Fitting an antibody to a charged face of YhbY

How do you hold on to a protein surface where acids, bases and small greasy patches lie side by side? Every polar group you bury gives up its water and needs a partner in return, and a charge that suits one neighbour may repel the next. That is our problem with YhbY, an RNA-binding ribosome assembly protein from Myxococcia.

Here is the target: MSSKLTPRQLRDLRGQGHKLKALVRIGKDGINDSVIAAVDRALSDHELVKVKLIQGCLLDKDEAAQALAKDTRSILVQRIGRTSLLFRKKPPEKKQEKKPVKKPVKKLGGKLGGKPGRKPGKRPLRKDR

And here is our starting antibody Fv: VH: QVQLQQPGTDLVKPGASVKLSCKASGYTFTVYYMHWVKQRPGQGLEWIGNILPENGKINQNEKFKNKATLTVDKSSSTAYMHLSSLTSEDSAVYYCAIKGFGQHYWGQGTTLTVSS VL: DIVMTQSQKFMSTSVGDRVSVTCKASQNINDLLAWYQQKPGQSPKALIYSATKRFSGVPDRFTGSGSGTDFTLTISDVQSEDLTEYFCEQFLNNRYTFGGGTKLEIK

The predicted pose of the binder on its target:
């Protein structure tokens, strides 16, 4: 964000992007706030995100790619046809280091006092140690 | 530099119609929804609707279904809102705006006065 | 239509205080909510998008929180220029509803 990517960094990201599938698809309704929010969330989760303008989308592919990058404060790494590759580095994660919680206890078992807030829906499976 | 230029005031009689304009510059007009928002004096904001200039798709607050008609002229990068059958309830400031997460841009508003 | 309710139309505070403006949605809108500031005679200014994210140039003292139906804009270390009006707005499915607004006034 404050610094630009070097040519090497761009090449590396393009290589990584080659095998990604589009996480967000944009149709006839174009780019609206919900679409921008979806791309923004995808960037927060993955840093490198592919977005595709599918059949029915009449937006110019260059203009759409530039708008998506601007609106998500991301870098447009590559655009090939109707597919845009966006990158936004996550802020440093503020995950608290697990305290040496004394429980020569193992898994917190079915438990218990964890955080609830967990909502299913295909429950985000990657919560972590 | 993104700008949304609106006339400052308009004075009309009850029962007439008016066409409010919003001239856009400094960005790609066709890519962003153009929003219209009403604000009566001393009151809150009320979303009227939006239009995507590329294909003319409109999303609109049902309250304004029979009051406001949204159009665009792509060649002049201008959005229009036609208000019909004007009453004193239509006296307000009307804003046009484009909304993106990078920045929002608002016109300065047109103050419409409906007066007999 | 989704109704957005700001239950307090007026709130009194002092410079240097911490104040919280609340907004409630009539149904789950996930995090699809924005907060706006409007000074008298001016166009609205966006502060927060997606419930918690500040727009560029918005001071750190403005913090958004909440998801689902209950949302809060918190202003820490209130400044004199913050004593104005605040609106929430939901944007689920490219349809928009503003809350009724909350005016912050000097105590």
């Amino acid at each position: 964000m404050s610094s630009k990517l070097t040519p090497r960094q761009l090449r590396d990201l393009r290589g990584q992007g080659h095998k990604l599938k589009a996480l967000v698809r944009i149709g006839k309704d174009g780019i609206n706030d919900s679409v921008i929010a979806a791309v923004d969330r995808a960037l927060s989760d993955h840093e490198l995100v592919k977005v595709k303008l599918i059949q029915g989308c009449l937006l110019d592919k260059d203009e759409a790619a530039q708008a998506l990058a601007k609106d998500t404060r991301s870098i447009l790494v590559q655009r090939i046809g109707r597919t845009s590759l966006l990158f936004r580095k996550k802020p440093p994660e503020k995950k608290q280091e697990k305290k040496p919680v004394k429980k020569p206890v193992k898994k917190l078992g079915g438990k218990l006092g964890g955080k609830p807030g967990r909502k299913p829906g295909k429950r985000p499976l990657r919560k972590d140690r | 530099q993104v700008q949304l230029q609106q006339p400052g005031t308009d004075l009309v009689k009850p029962g007439a119609s008016v066409k409010l304009s919003c001239k856009a510059s400094g960005y790609t007009f066709t890519v962003y929804y153009m929003h219209w928002v009403k604000q009566r004096p001393g009151q809150g904001l009320e979303w009227i609707g939006n239009i995507l200039p590329e294909n003319g798709k409109i999303n609109q607050n049902e309250k304004f279904k029979n009051k406001a008609t949204l159009t665009v002229d792509k060649s002049s990068s201008t959005a229009y809102m036609h208000l019909s059958s004007l009453t004193s309830e239509d006296s307000a400031v009307y804003y046009c705006a484009i909304k993106g997460f990078g920045q929002h841009y608002w016109g300065q508003g047109t103050t419409l006065t409906v007066s007999s | 239509d989704i109704v957005m309710t700001q239950s307090q139309k007026f709130m009194s505070t002092s410079v240097g205080d911490r104040v919280s403006v609340t907004c409630k949605a009539s149904q789950n809108i996930n995090d699809l909510l924005a907060w706006y500031q409007q000074k008298p005679g001016q166009s609205p200014k966006a502060l927060i998008y997606s419930a918690t994210k500040r727009f560029s140039g918005v001071p750190d003292r403005f913090t958004g929180s909440g998801s689902g139906t209950d949302f809060t804009l918190t202003i820490s270390d209130v400044q004199s220029e913050d004593l104005t009006e605040y609106f929430c707005e939901q944007f689920l499915n490219n349809r928009y509803t503003f809350g009724g607004g909350t005016k912050l006034e000097i105590k």

All structures and binding outcomes here are computed, and none has been tested by experiment. Numbering is sequential along each chain. Binder residues are marked heavy or light, and each variant is compared with the template, the best design so far.

At the outset, the heavy chain spans the target's loop around D29, its L58 and L59, and the helix carrying E63 and D71. The light chain faces the target helix bearing D33, D40 and R41.

1. For the light K53R variant, binding probably persists unchanged. Arginine keeps lysine's salt bridge to target D40, but now sits near target R73 as well as R88. Elsewhere, heavy N55 loses a hydrogen bond to the target backbone. The larger cation seems to offer no net advantage, so we keep the template.

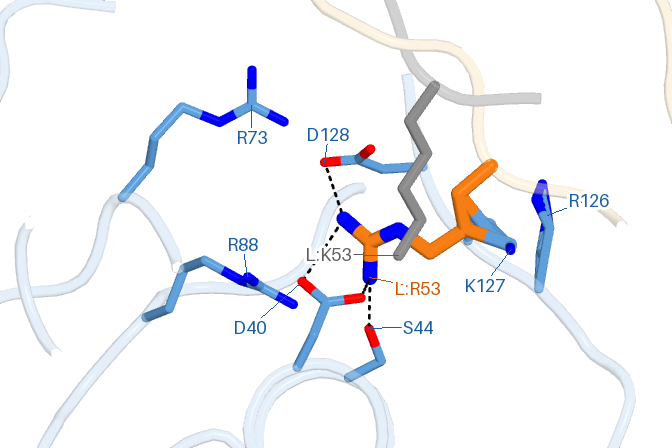
Light K53R near target D40, S44, R73 and R88, with the old side chain gray, the new one orange and target residues blue. Throughout, dashed lines are the polar contacts of just the one model drawn; the text counts only contacts that most of the models share.

2. With light Y96F, this binder is predicted to grip the target worse. The ring still rests against target D33, but the hydrogen bond goes with the hydroxyl. That plausibly leaves a covered carboxylate short of a partner. Tyrosine stays.

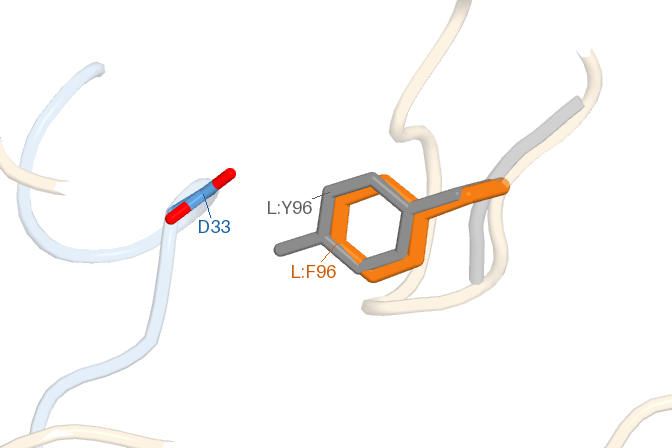
Light Y96F beside target D33, with the old binder overlaid on the new pose.

3. We change the binder by light F55L, and the model shows no net effect on binding. Phenylalanine only grazes target R73, and leucine makes no lasting contact, so there is apparently little to lose. Heavy Y33 and G102 pick up contacts, but the template stands.

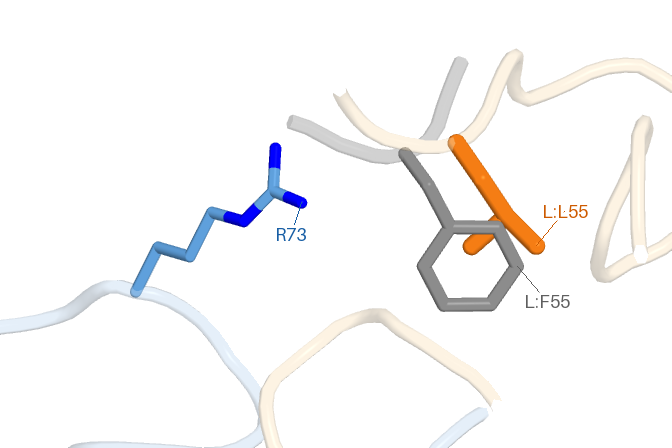
Light F55L and target R73.

4. For light R54L + light L92M, binding probably stays where it is. Light position 54 loses its backbone hydrogen bond to target R73, while methionine, like leucine, just brushes target S34. Both positions look peripheral, and we keep neither mutation.

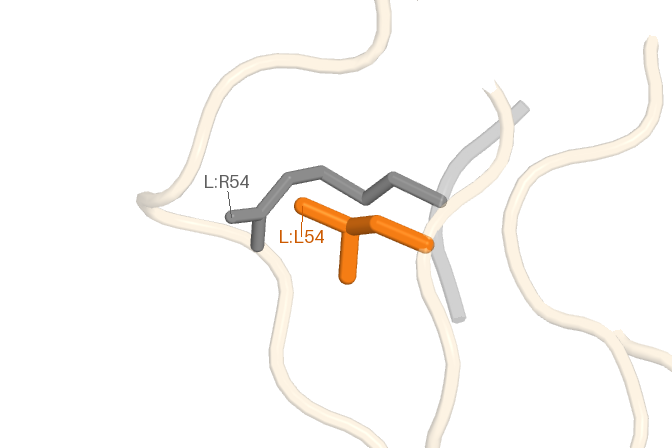
Light R54L, with no target residue close enough to draw.

5. With heavy F101I, the predicted grip is better. Phenylalanine lies against target I36 and A37; isoleucine gives up that packing, and its backbone hydrogen-bonds to target D71. Perhaps the smaller side chain lets the loop settle against the target. Heavy Y33 also gains contact with target D29. Notice that light Y96 loses its hydrogen bond here, so that loss can evidently be outweighed. This is our new template.

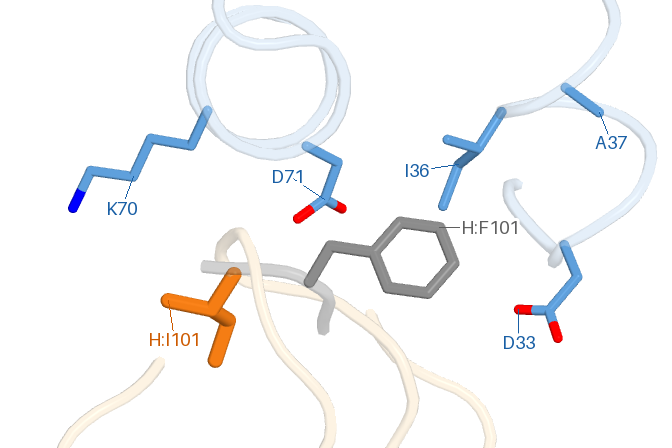
Heavy F101I among target D33, I36, A37, K70 and D71.

6. Next comes heavy G100S, and what follows for modelled binding is impairment. Glycine scarcely reaches target D71, whereas serine touches it and forms a hydrogen bond, and light Y96 regains its bond to target D33. The contacts don't explain the decline. The loop may need glycine's flexibility or small size, and we keep it.

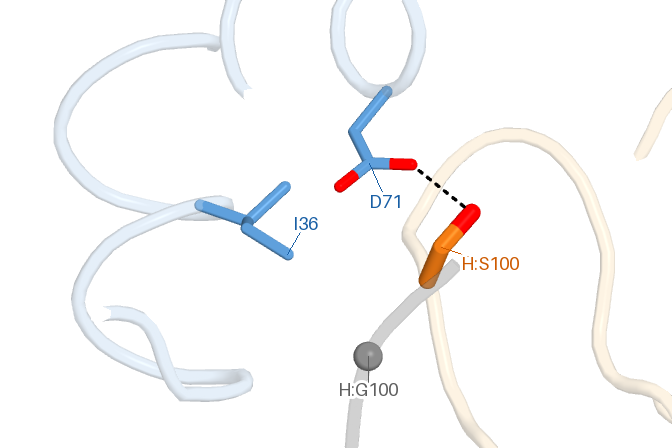
Heavy G100S with target I36 and D71.

7. For heavy G100F + light Y49L, binding probably deteriorates sharply. Phenylalanine presses against target D71, an acid it cannot pair with. Leucine loses the framework tyrosine's hydrogen bond to target R73 and makes no stable contact. Gains elsewhere fail to compensate. Either mutation could be responsible, and both are dropped.

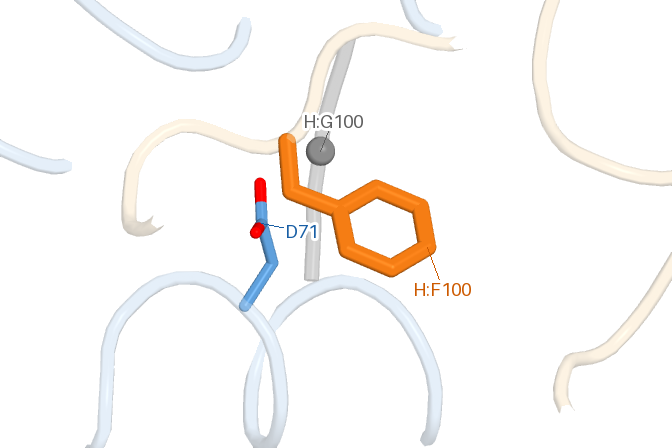
Heavy G100F beside target D71, with the old binder overlaid on the new pose.

8. With heavy E54V + light F55L, the binder is expected to hold on better. Valine meets target L58 and L59 just as glutamate does, but without bringing a charge to a greasy patch. Light L55 again makes no lasting contact, while light Y49 and Y96 gain hydrogen bonds to target D33. Since F55L alone is neutral on the earlier template, valine is the likelier cause. Both mutations enter the template.

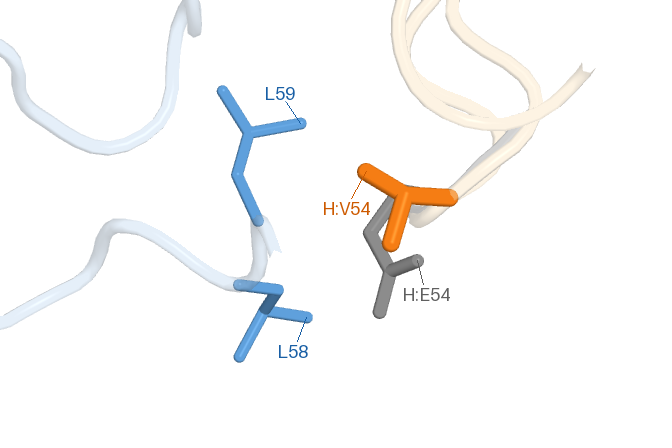
Heavy E54V against target L58 and L59.

9. We introduce heavy Y32R, and the predicted consequence is stronger binding. Tyrosine touches target A67 and hydrogen-bonds to D71; arginine trades this for a salt bridge to that same aspartate. Heavy G102 also gains a backbone bond to target D71, and heavy V31 and Q103 add packing. Complementary charge plausibly helps seat these loops, and the template takes the arginine.

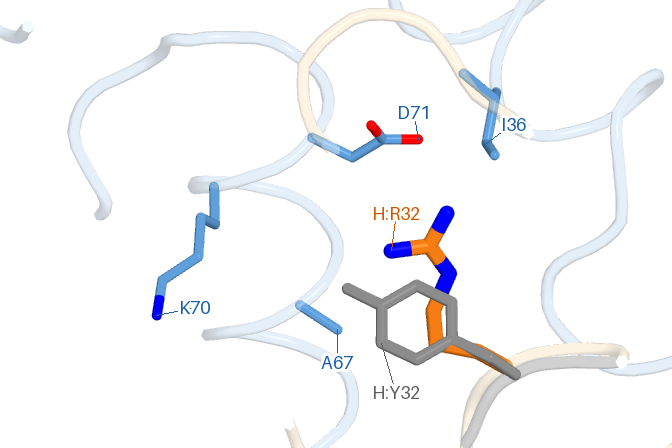
Heavy Y32R near target A67, K70 and D71.

10. For light S56I, binding probably weakens. Isoleucine leans on target R73, which serine only skims, but heavy I101 and G102 lose backbone hydrogen bonds to target D71. Extra bulk at the edge may shift the central loop. We keep serine.

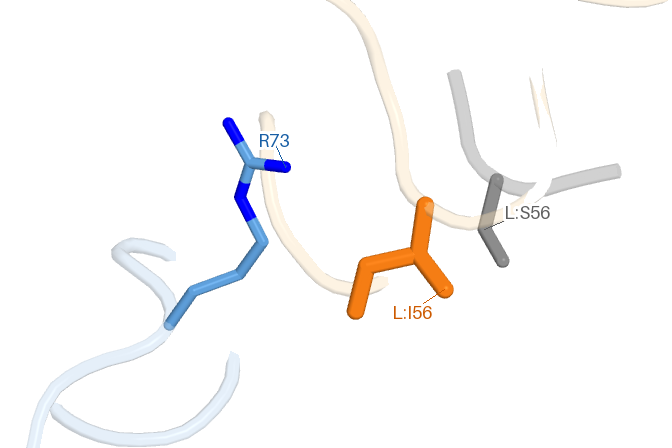
Light S56I beside target R73.

11. With light F91Y, the computed grip is worse. Both rings lie against target D33, and the added hydroxyl finds no hydrogen bond on the target. Meanwhile heavy I101 loses its contacts with target D40 and D71, and heavy K57 its packing against target D29. The hydroxyl seems to disturb the fit, so phenylalanine remains.

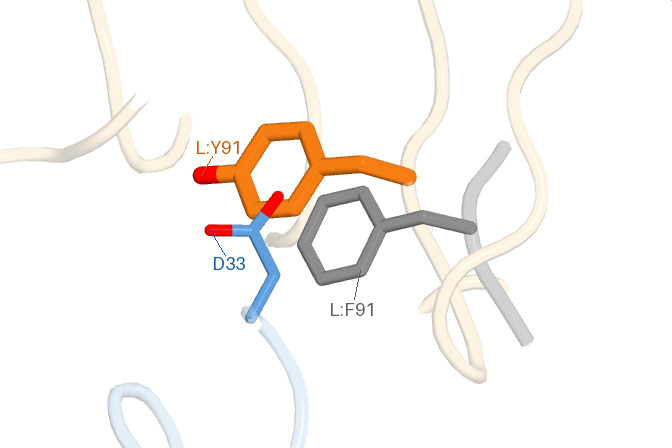
Light F91Y beside target D33.

12. Now take heavy V31L + light Y49D, where predicted binding is severely impaired. Leucine keeps valine's contacts with target L59 and E63. Aspartate loses tyrosine's hydrogen bond to target D33 and its packing against D33 and I36, and may be repelled by this acidic region. Heavy-chain hydrogen bonds to target E63 and D71 also disappear. I suspect Y49D, but neither mutation is tested alone, and neither is kept.

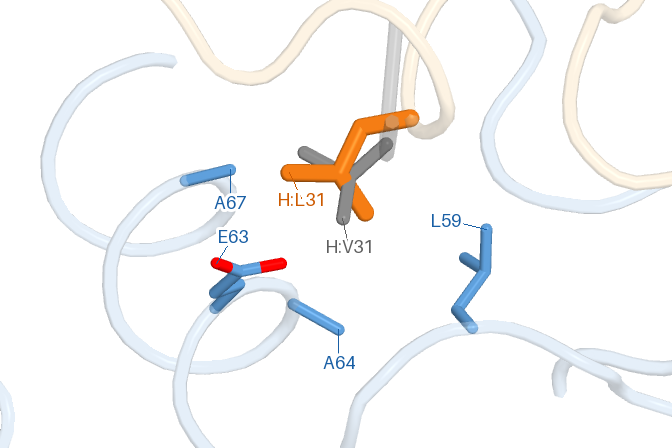
Heavy V31L with target L59, E63, A64 and A67.

13. For light K53N, binding probably holds steady. Lysine forms a salt bridge to target D40 and a hydrogen bond to S44, but lies near positively charged R88. Asparagine hydrogen-bonds to target D40 and R73 with no such repulsion. The trade appears even, and the template is unchanged.

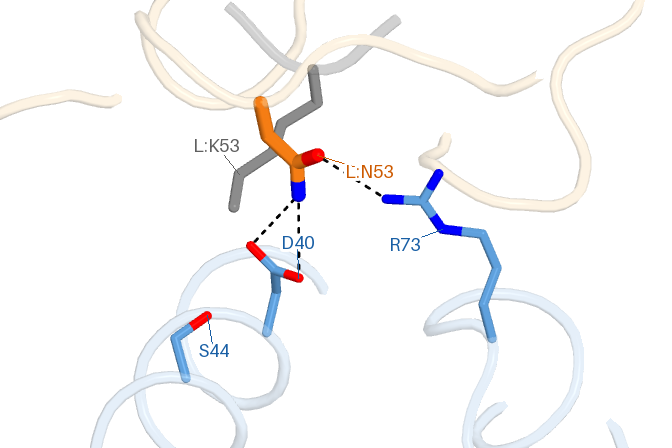
Light K53N near target D40, S44 and R73.

14. With heavy G102R, the model has the binder gripping less well. Glycine's backbone hydrogen-bonds to target D71. Arginine replaces this with side-chain contact across target K70, D71 and R73, bringing its charge close to R73. Neighbouring heavy Q103 loses its own backbone bond to target D71. Bulk and charge may both hurt, so glycine stays.

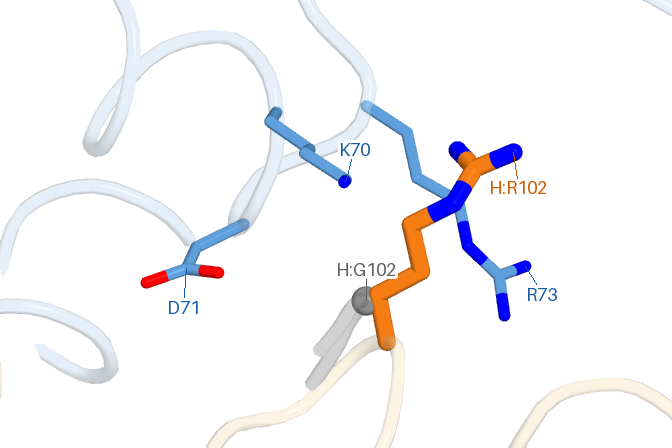
Heavy G102R among target K70, D71 and R73.

15. We make heavy G102K, and what follows is a large predicted loss of binding. Lysine only grazes target K70, D71 and R73, and the backbone bonds from heavy positions 101 and 102 to target D71 are gone. As with arginine, a long cation seems to keep the loop from closing in. We retain the template.

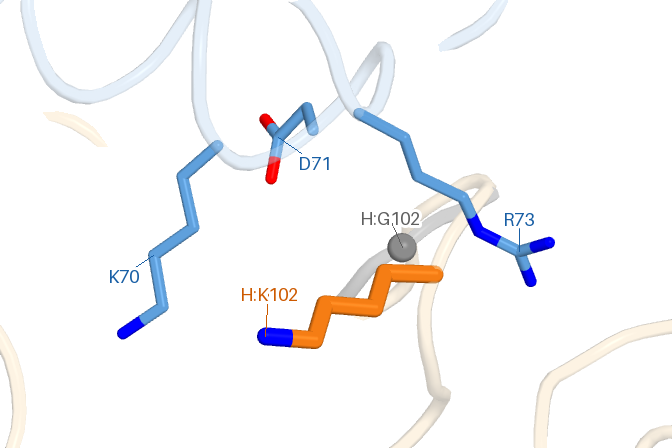
Heavy G102K among target K70, D71 and R73.

Our best design is therefore variant 9, carrying heavy Y32R + heavy E54V + heavy F101I + light F55L. It is predicted to bind far better than the start, with a confidently modelled interface.

Its sequence is: VH: QVQLQQPGTDLVKPGASVKLSCKASGYTFTVRYMHWVKQRPGQGLEWIGNILPVNGKINQNEKFKNKATLTVDKSSSTAYMHLSSLTSEDSAVYYCAIKGIGQHYWGQGTTLTVSS VL: DIVMTQSQKFMSTSVGDRVSVTCKASQNINDLLAWYQQKPGQSPKALIYSATKRLSGVPDRFTGSGSGTDFTLTISDVQSEDLTEYFCEQFLNNRYTFGGGTKLEIK

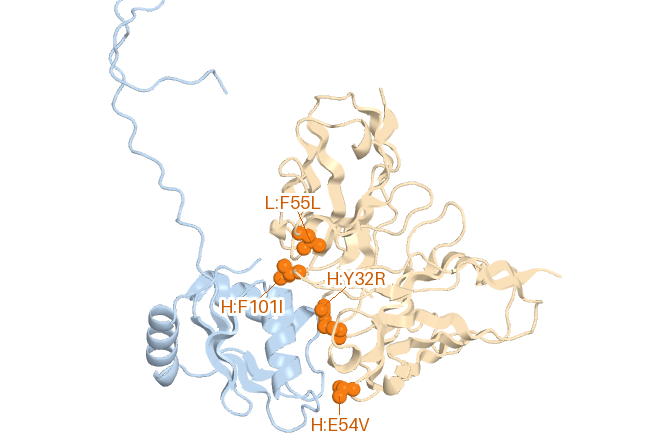
The whole final complex, with the target pale blue, the binder pale orange and side chains that differ from the start as orange spheres.

So what does this target want? The predictions favor a close hold on target D71, with arginine at heavy 32 and backbone hydrogen bonds from heavy 101 to 103. In that loop they favor isoleucine over phenylalanine at 101, flanked by glycines. Around target D33 they favor aromatics: tyrosine at light 96, phenylalanine at light 91 and probably tyrosine at light 49, although that position changes only in paired mutations. Target L58 and L59 appear to suit a small hydrophobic residue at heavy 54.

Salt bridges from heavy K57 to target D29 and light D31 to target R41 remain in the final model, but are untested. Light 53 accepts lysine, arginine or asparagine, and light 54, 55 and 92 look tolerant. The predictions argue against replacing the heavy loop glycines, adding a hydroxyl at light 91 or putting a bulky hydrophobe at light 56. Above all, they warn against buying a new side-chain contact at the cost of the backbone bonds to target D71.